The target was a putative helicase from unclassified Caudoviricetes.

Target sequence: MSNTILTLRGGFQFDLAGDKFDMPLATIAYHLSHINRFNGAVGQYSVAQHCVQVAALLPQDLKLAGLLHDATEAVLCDVPAPLKRMLPDYQRIEERLQDAVDRRFNVKTRHKRVREADLSMLAAEARDFNLDIELPGIEPVCATIKPWPAATAQQAWLAAFHAFKGTY

Starting nanobody binder, numbered sequentially along its chain: EVQLQESGGGLVQAGGSLRLSCAASGSISSNKLMGWYRQAPGKQREVVAVITSNGIAKYVDSVKGRFTISRDNAKNTVYLQMNSLKPEDTAVYYCNVRGLESEDEEEWGKGTLVTVSS

Structure prediction before any mutation:
Amino acid sequence: MSNTILTLRGGFQFDLAGDKFDMPLATIAYHLSHINRFNGAVGQYSVAQHCVQVAALLPQDLKLAGLLHDATEAVLCDVPAPLKRMLPDYQRIEERLQDAVDRRFNVKTRHKRVREADLSMLAAEARDFNLDIELPGIEPVCATIKPWPAATAQQAWLAAFHAFKGTY
Amino acid sequence: EVQLQESGGGLVQAGGSLRLSCAASGSISSNKLMGWYRQAPGKQREVVAVITSNGIAKYVDSVKGRFTISRDNAKNTVYLQMNSLKPEDTAVYYCNVRGLESEDEEEWGKGTLVTVSS
């Protein structure tokens, strides 16, 4: 077992084999805003922007779950579904880390409505970026998607986190 | 450590408007998030709106389209313009400052009461 440690933004040492999702909030936001969806096929369109937009579609009590539903991609990248289906070990790691996200933030990122919002956003992304992705029966989000710079996505994700965490 | 002072609360009839202000006692760095929260009697304190130094704003759904948060960085002041007020907006409104990138660095004002009568 030589090395399961991944160095993240700011020098944070993260153990991929562990059961914690313990990097700083700033580290999550940085990584998600610098990972582009669709393997970069549509240019600068980040996972962070996607998550902010998905959260906006959800009822208040699920907005934080929506914002965090792809948080594991901060350390696992955005792996396309066809490749992921070929990689059961990756899926096991992803599921374990998603459980850790849910525990840390007290959210249910796998809630059915989060999945539905995610699919509606994917349909709008496919429409607006001219992707050949078929989603029968899925209503796309009405608003046209305009990609954000990484710095904008990072700040929007952080502001959304504080807004949606915001019951005391 | 800064001190936050809210002003502008009061009694208003439903459909009316109020403008809240919150002044900080010292300079607020550009990596701070400013915001407004509210607490109705017997309820938990909830977010109303937050704003970054660059003007990125987020709102709770129940106030979208009615409330506007704004920020004057030179005056270290955040504002909440509240239009089309409803009785369910009745609460103590609190100013908040926190690190944008931190989960646990925050300061609160003492609150200002807003009462919306029908």

All structures and effects described here came from computation, and none was measured by experiment.

The first mutant carried Leu100→Phe in the binder's CDR3, where leucine lay against target Leu158 and made a backbone hydrogen bond to target His162. The predicted outcome was a large loss of affinity. Phenylalanine kept the Leu158 contact and reached target Gln155, but the hydrogen bond disappeared, as did a salt bridge between binder Asp61 and target Lys63. The rigid ring probably could not be accommodated without moving the backbone away from His162.

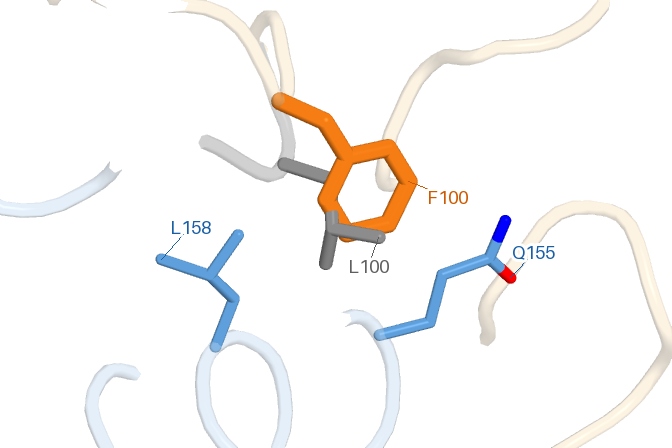
Leu100→Phe beside target Gln155 and Leu158, with the earlier binder laid onto the new pose, the old side chain gray, the new one orange and target residues blue. Throughout, dashed lines are the polar contacts of just the one model drawn; the description keeps to bonds found in a majority of the models.

In CDR2, Thr52→Ile replaced a residue that only grazed target Gln155 and Ala159. The modeled complex suggested much looser binding than with the parent sequence. Isoleucine settled against Gln155, while binder Val50 lost Ala159 and binder Ile56 lost Gln155. A larger side chain here seemed to make its contact at the expense of its neighbors.

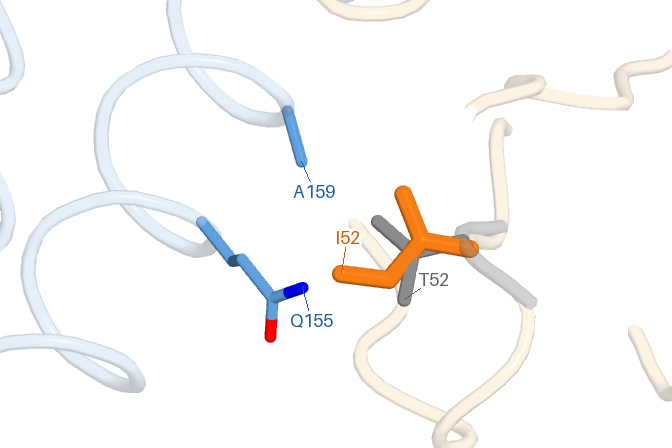
Thr52→Ile with target Gln155 and Ala159.

Glu101→Arg reversed the charge of a CDR3 residue that rested on target Ala26. In the prediction, this was a severe regression from the parent sequence. The mutant could not be placed reliably on the target, so no contacts explained the result. Loss of the negative charge and the added length were both possible causes.

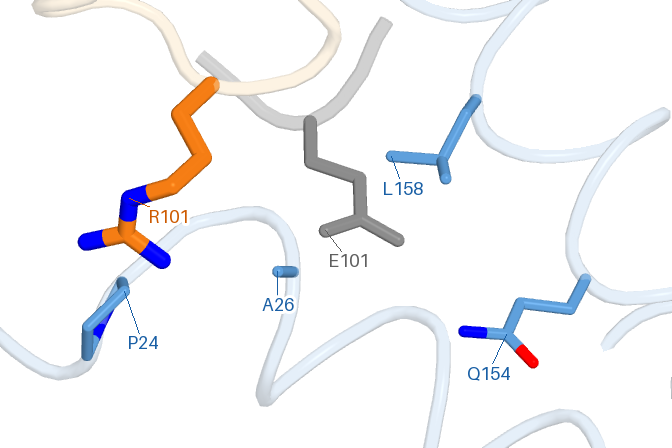
Glu101→Arg laid onto the parent's pose, with target Pro24, Ala26, Gln154 and Leu158.

Ser102→Gly removed the side chain of the next CDR3 residue, which formed a backbone hydrogen bond to target His162. Under this replacement, computed affinity moved sharply downward. Glycine held no lasting contact, binder Leu100 also lost its bond to His162, and binder Glu103 lost its salt bridge with target Arg104. Glycine allows a backbone many more conformations, and that freedom may have unsettled this whole stretch of the loop.

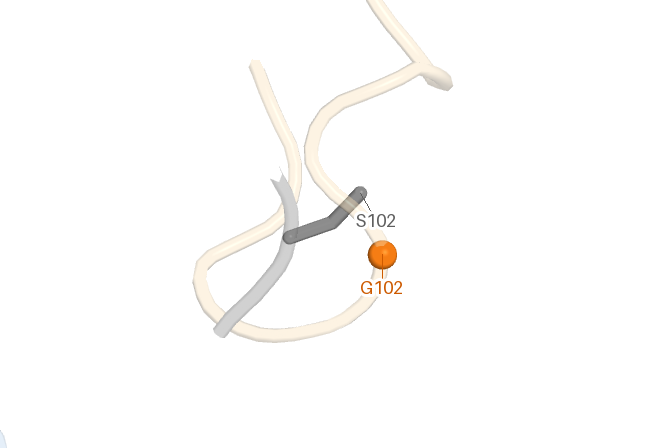
Ser102→Gly with the earlier binder laid onto the new pose and no target residue near enough to draw.

Gly99→Leu added a side chain at a CDR3 position that lightly brushed target His162. The modeled interface was plausibly more stable, and this mutant became the parent sequence. Leucine made no more than the same faint contact, so the interface offered no direct explanation. It may have restricted the loop's motion, lowering the cost of adopting the bound shape.

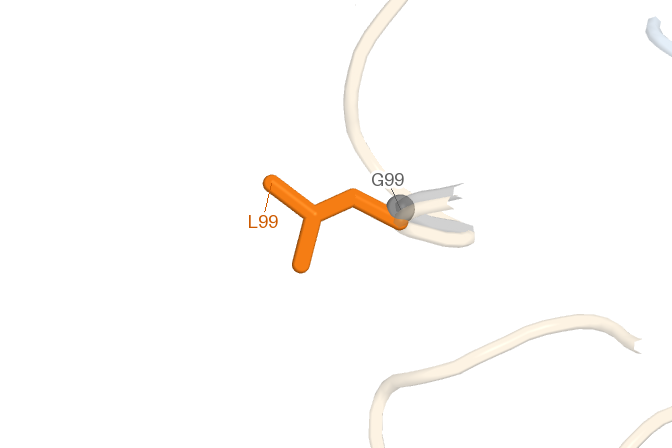
Gly99→Leu, with no target residue near enough to draw.

Ile56→Val shortened a CDR2 side chain that lay against target Gln155 and Ala156. A loss of affinity was predicted. Valine retained only Ala156, and although binder Thr52 gained a hydrogen bond to Gln155, binder Asp61 lost its backbone bond to target Gln60. Isoleucine's extra carbon probably helped it cover this part of the target helix.

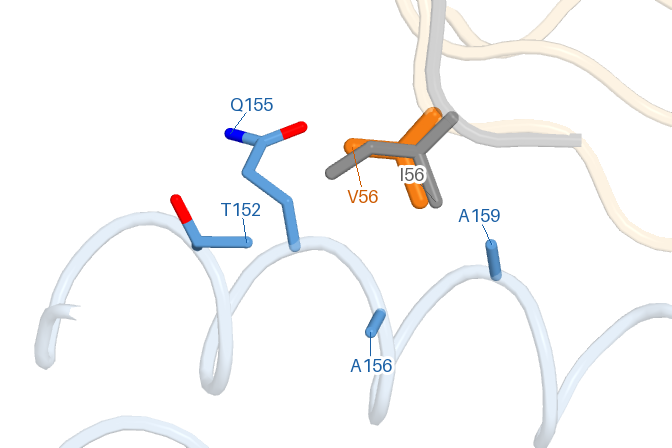
Ile56→Val with target Thr152, Gln155, Ala156 and Ala159.

Glu101→Asp kept the charge but shortened the CDR3 side chain resting on target Ala26. The model suggested essentially unchanged binding, and the parent sequence was retained. Aspartate touched both Ala26 and target Leu158 and formed a backbone-to-backbone hydrogen bond with Ala26. Set beside the arginine result, this implied that acidic character mattered more than exact length or the added contacts.

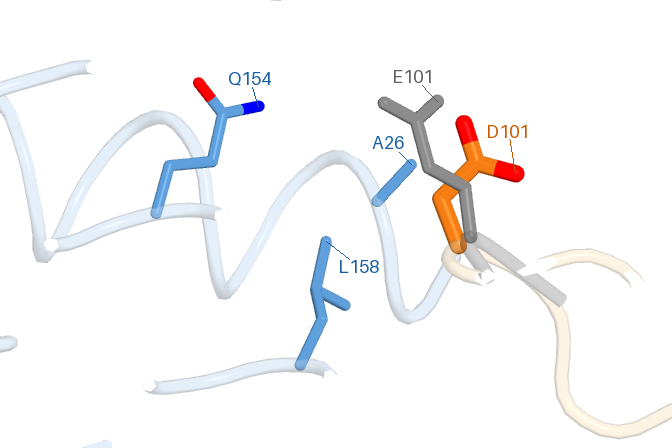
Glu101→Asp with target Ala26, Gln154 and Leu158.

In CDR1, Leu33→Phe put an aromatic ring where leucine met target His162. The computed result was a large step back from the parent sequence. No dependable binding pose emerged, which left the cause uncertain, but the space beside His162 may have been too closely fitted to leucine to admit a broad, flat ring.

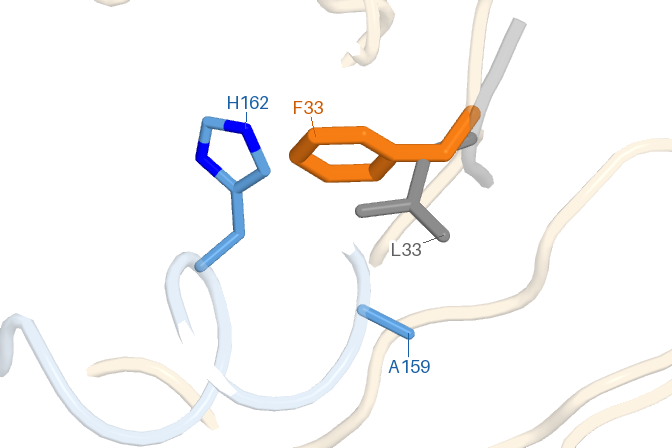
Leu33→Phe with target Ala159 and His162.

Thr52→Asn introduced an amide at the CDR2 position that skimmed target Gln155 and Ala159. Predicted affinity fell steeply. The mutant's placement was too uncertain for contacts to be assigned. Since a polar and a nonpolar replacement had both fared badly, the position seemed to depend on threonine's compact shape, its hydroxyl group, or both.

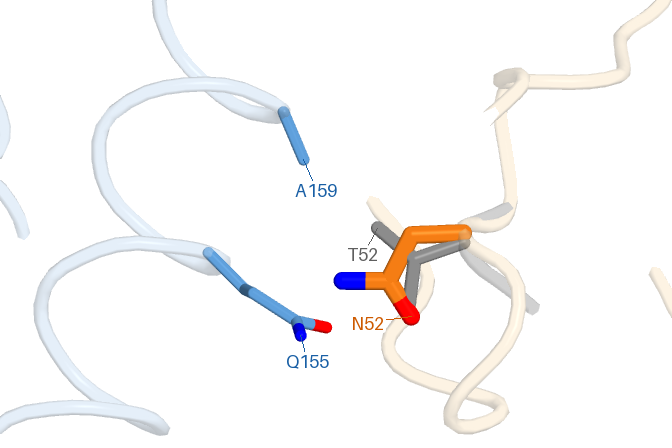
Thr52→Asn laid onto the parent's pose, with target Gln155 and Ala159.

Asn54→Ala trimmed a CDR2 residue that was hydrogen-bonded to target Gln155. The modeled interface was plausibly about as stable as before, and the replacement was not kept. Alanine scarcely reached Gln155, but binder Thr52 now bonded to it and binder Ile56 gained target Thr152, while framework contacts with target Tyr168 and Gln60 were lost. Thr52 may have compensated by giving Gln155 another polar partner.

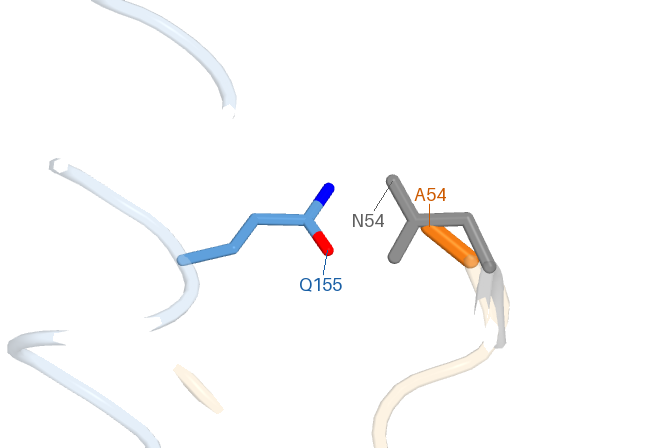
Asn54→Ala with target Gln155.

Lys58→Val exchanged a long, charged CDR2 side chain, lying across target Ala159 and Ala160, for a short, branched one. The predicted outcome was a gain of affinity, and the mutant became the parent sequence, now carrying Leu99 and Val58. Valine kept both alanines and added target Ala163 and Phe164. Binder Leu33 also gained Ala159 and binder Ile56 gained target Thr152, although framework contacts with target Thr167 and Tyr168 fell away. This nonpolar helix face probably suited a compact hydrocarbon better than lysine, whose charge is costly to withdraw from water.

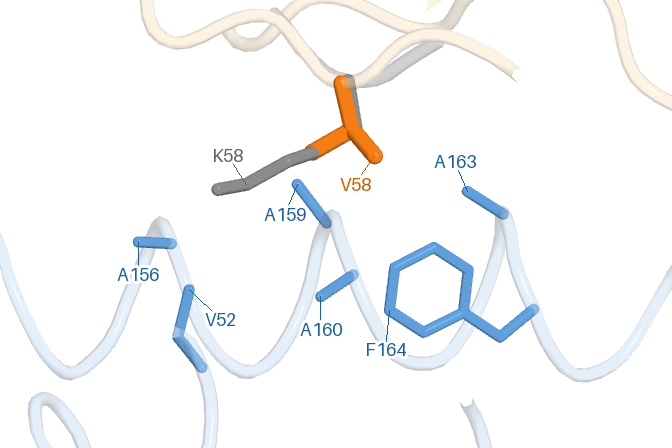
Lys58→Val with target Val52, Ala156, Ala159, Ala160, Ala163 and Phe164.

Leu33→Val shortened the CDR1 residue that now spanned target Ala159 and His162. The modeled complex pointed to greatly loosened binding. Valine held His162 but no longer reached Ala159, and a new contact between binder Val50 and target Ala163 did not make up the difference. With both a larger and a smaller residue disfavored, the site appeared to need leucine's particular reach and shape.

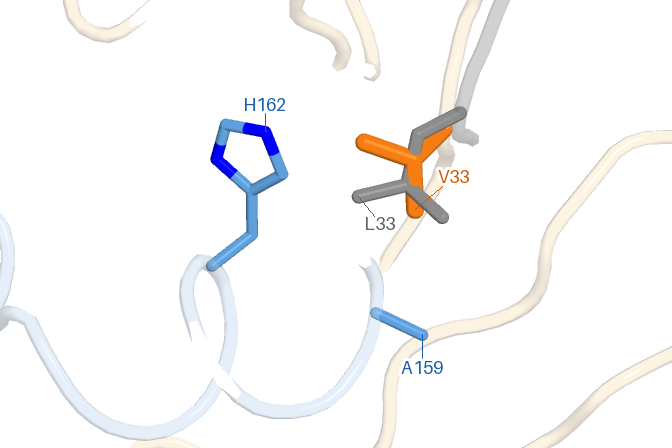
Leu33→Val with target Ala159 and His162.

Ser102→Glu placed a longer, acidic side chain on the CDR3 residue whose backbone bonded to target His162. The prediction showed no appreciable change from the parent sequence, which was retained. The hydrogen bond survived, although binder Glu103 lost contact with target Phe161. A backbone interaction could plausibly tolerate quite different side chains, provided the loop was spared the flexibility of glycine.

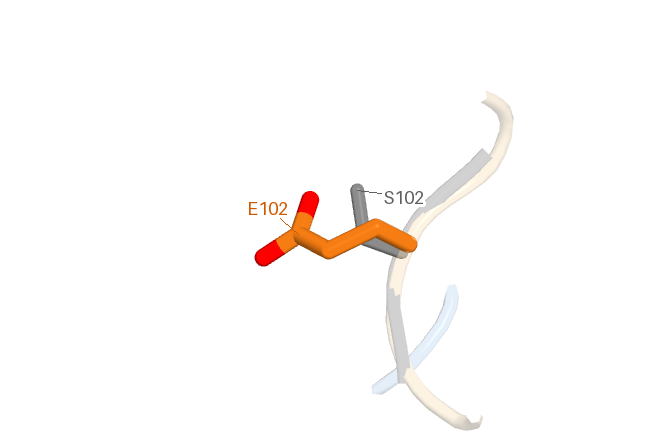
Ser102→Glu, with no target residue near enough to draw.

Glu101→Leu made the CDR3 side chain beside target Ala26 nonpolar. Computed affinity moved far downward. Leucine made only glancing contact with target Ala26, Gln154 and Leu158. The framework regained target Thr167 and Tyr168, but binder Leu33, Asn54 and Val58 lost their respective contacts with target His162, Gln155 and Ala159. Only acidic residues had served well at this position, which suggested a role for the carboxylate, although no salt bridge was seen to account for it.

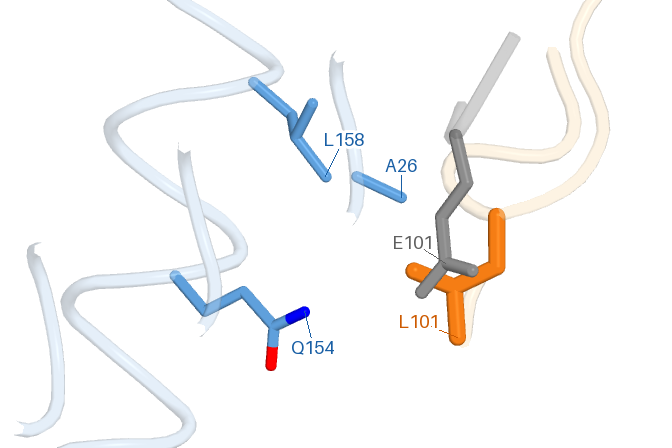
Glu101→Leu with target Ala26, Gln154 and Leu158.

Arg98→Tyr altered a CDR3 residue that leaned on target His162. The modeled interface was plausibly much less stable. Tyrosine still touched His162, but the binder shifted on the target. Binder Asn31 and Tyr37 formed hydrogen bonds to target Gln155 and His162, while those from binder Asn54 and Leu100 broke and binder Leu33 parted from His162. The stiff ring probably could not fit as the flexible arginine had, and the lost charge may also have contributed.

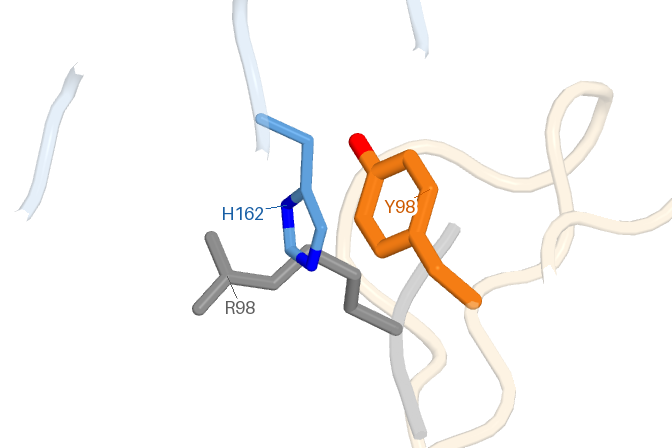
Arg98→Tyr with target His162.

Leu100→Met introduced an unbranched chain at the CDR3 position that touched target Leu158 and bonded through its backbone to target His162. The model indicated about the same binding, and leucine stayed in the parent sequence. Methionine preserved both interactions and reached target Gln155, while binder Arg98 gained target Tyr168. Phenylalanine had also reached Gln155, so the likelier distinction was that methionine could bend to fit without disturbing the backbone bond.

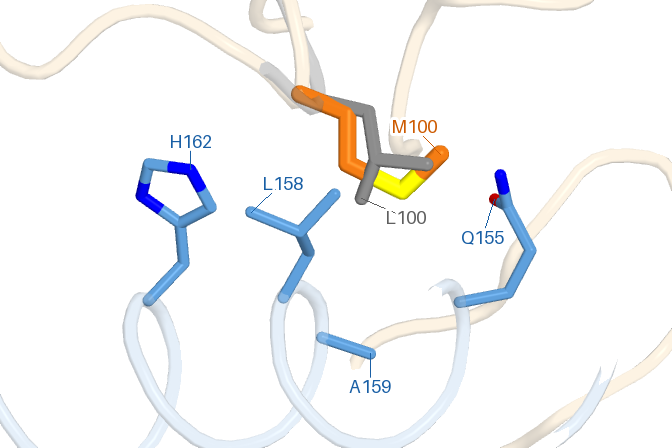
Leu100→Met with target Gln155, Leu158, Ala159 and His162.

Asn54→Arg put a long, positive side chain at the CDR2 position hydrogen-bonded to target Gln155. The mutant was predicted to be roughly level with the parent sequence and was not carried forward. Arginine lay against Gln155 without the hydrogen bond, and binder Thr52 also gained contact with that residue. Like the alanine result, this suggested a permissive position whose hydrogen bond was dispensable.

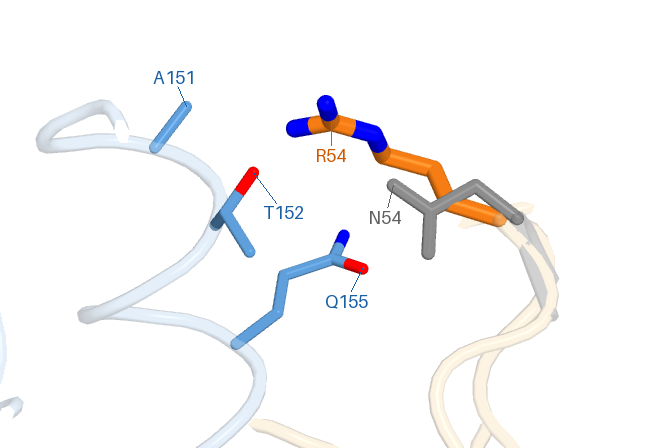
Asn54→Arg with target Ala151, Thr152 and Gln155.

The best design overall combined Gly99→Leu and Lys58→Val. Its interface was modeled with confidence, and it was predicted to bind better than the starting nanobody.

Final sequence: EVQLQESGGGLVQAGGSLRLSCAASGSISSNKLMGWYRQAPGKQREVVAVITSNGIAVYVDSVKGRFTISRDNAKNTVYLQMNSLKPEDTAVYYCNVRLLESEDEEEWGKGTLVTVSS

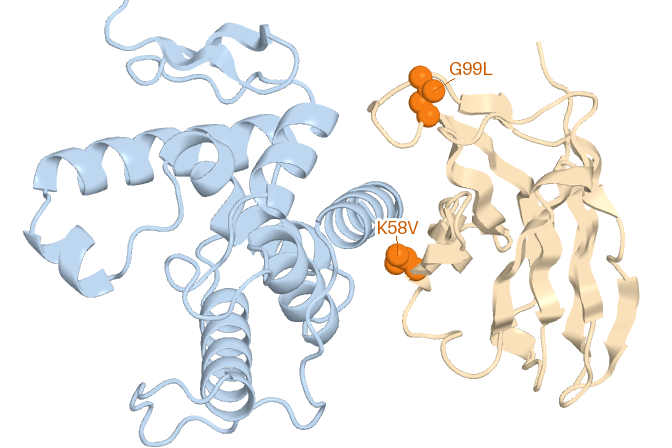
The whole final complex, with the target pale blue, the binder pale orange and the side chains from Gly99→Leu and Lys58→Val as orange spheres.

Taken together, the predictions favored a binder that covered the target's helical surface from Thr152 to Phe164 with closely fitted aliphatic side chains. Binder Val58 suited the patch formed by target Ala159, Ala160, Ala163 and Phe164, while binder Leu33 and Ile56 appeared to need their full length. Beside target Gln155, threonine was preferred at binder position 52, whereas position 54 accepted both small and large residues.

In CDR3, the predictions favored preserving the backbone hydrogen bonds to target His162, with leucine or methionine at position 100 and serine or glutamate at 102. They also preferred arginine to tyrosine at 98, leucine to glycine at 99, and an acidic residue at 101. Binder Asp61 and Glu103 formed salt bridges with target Lys63 and Arg104, though neither was varied. The changes to avoid, on this computed evidence, were aromatic rings at binder positions 33, 98 and 100, shortening at 33 or 56, enlargement at 52, loss of the acid at 101, and glycine at 102.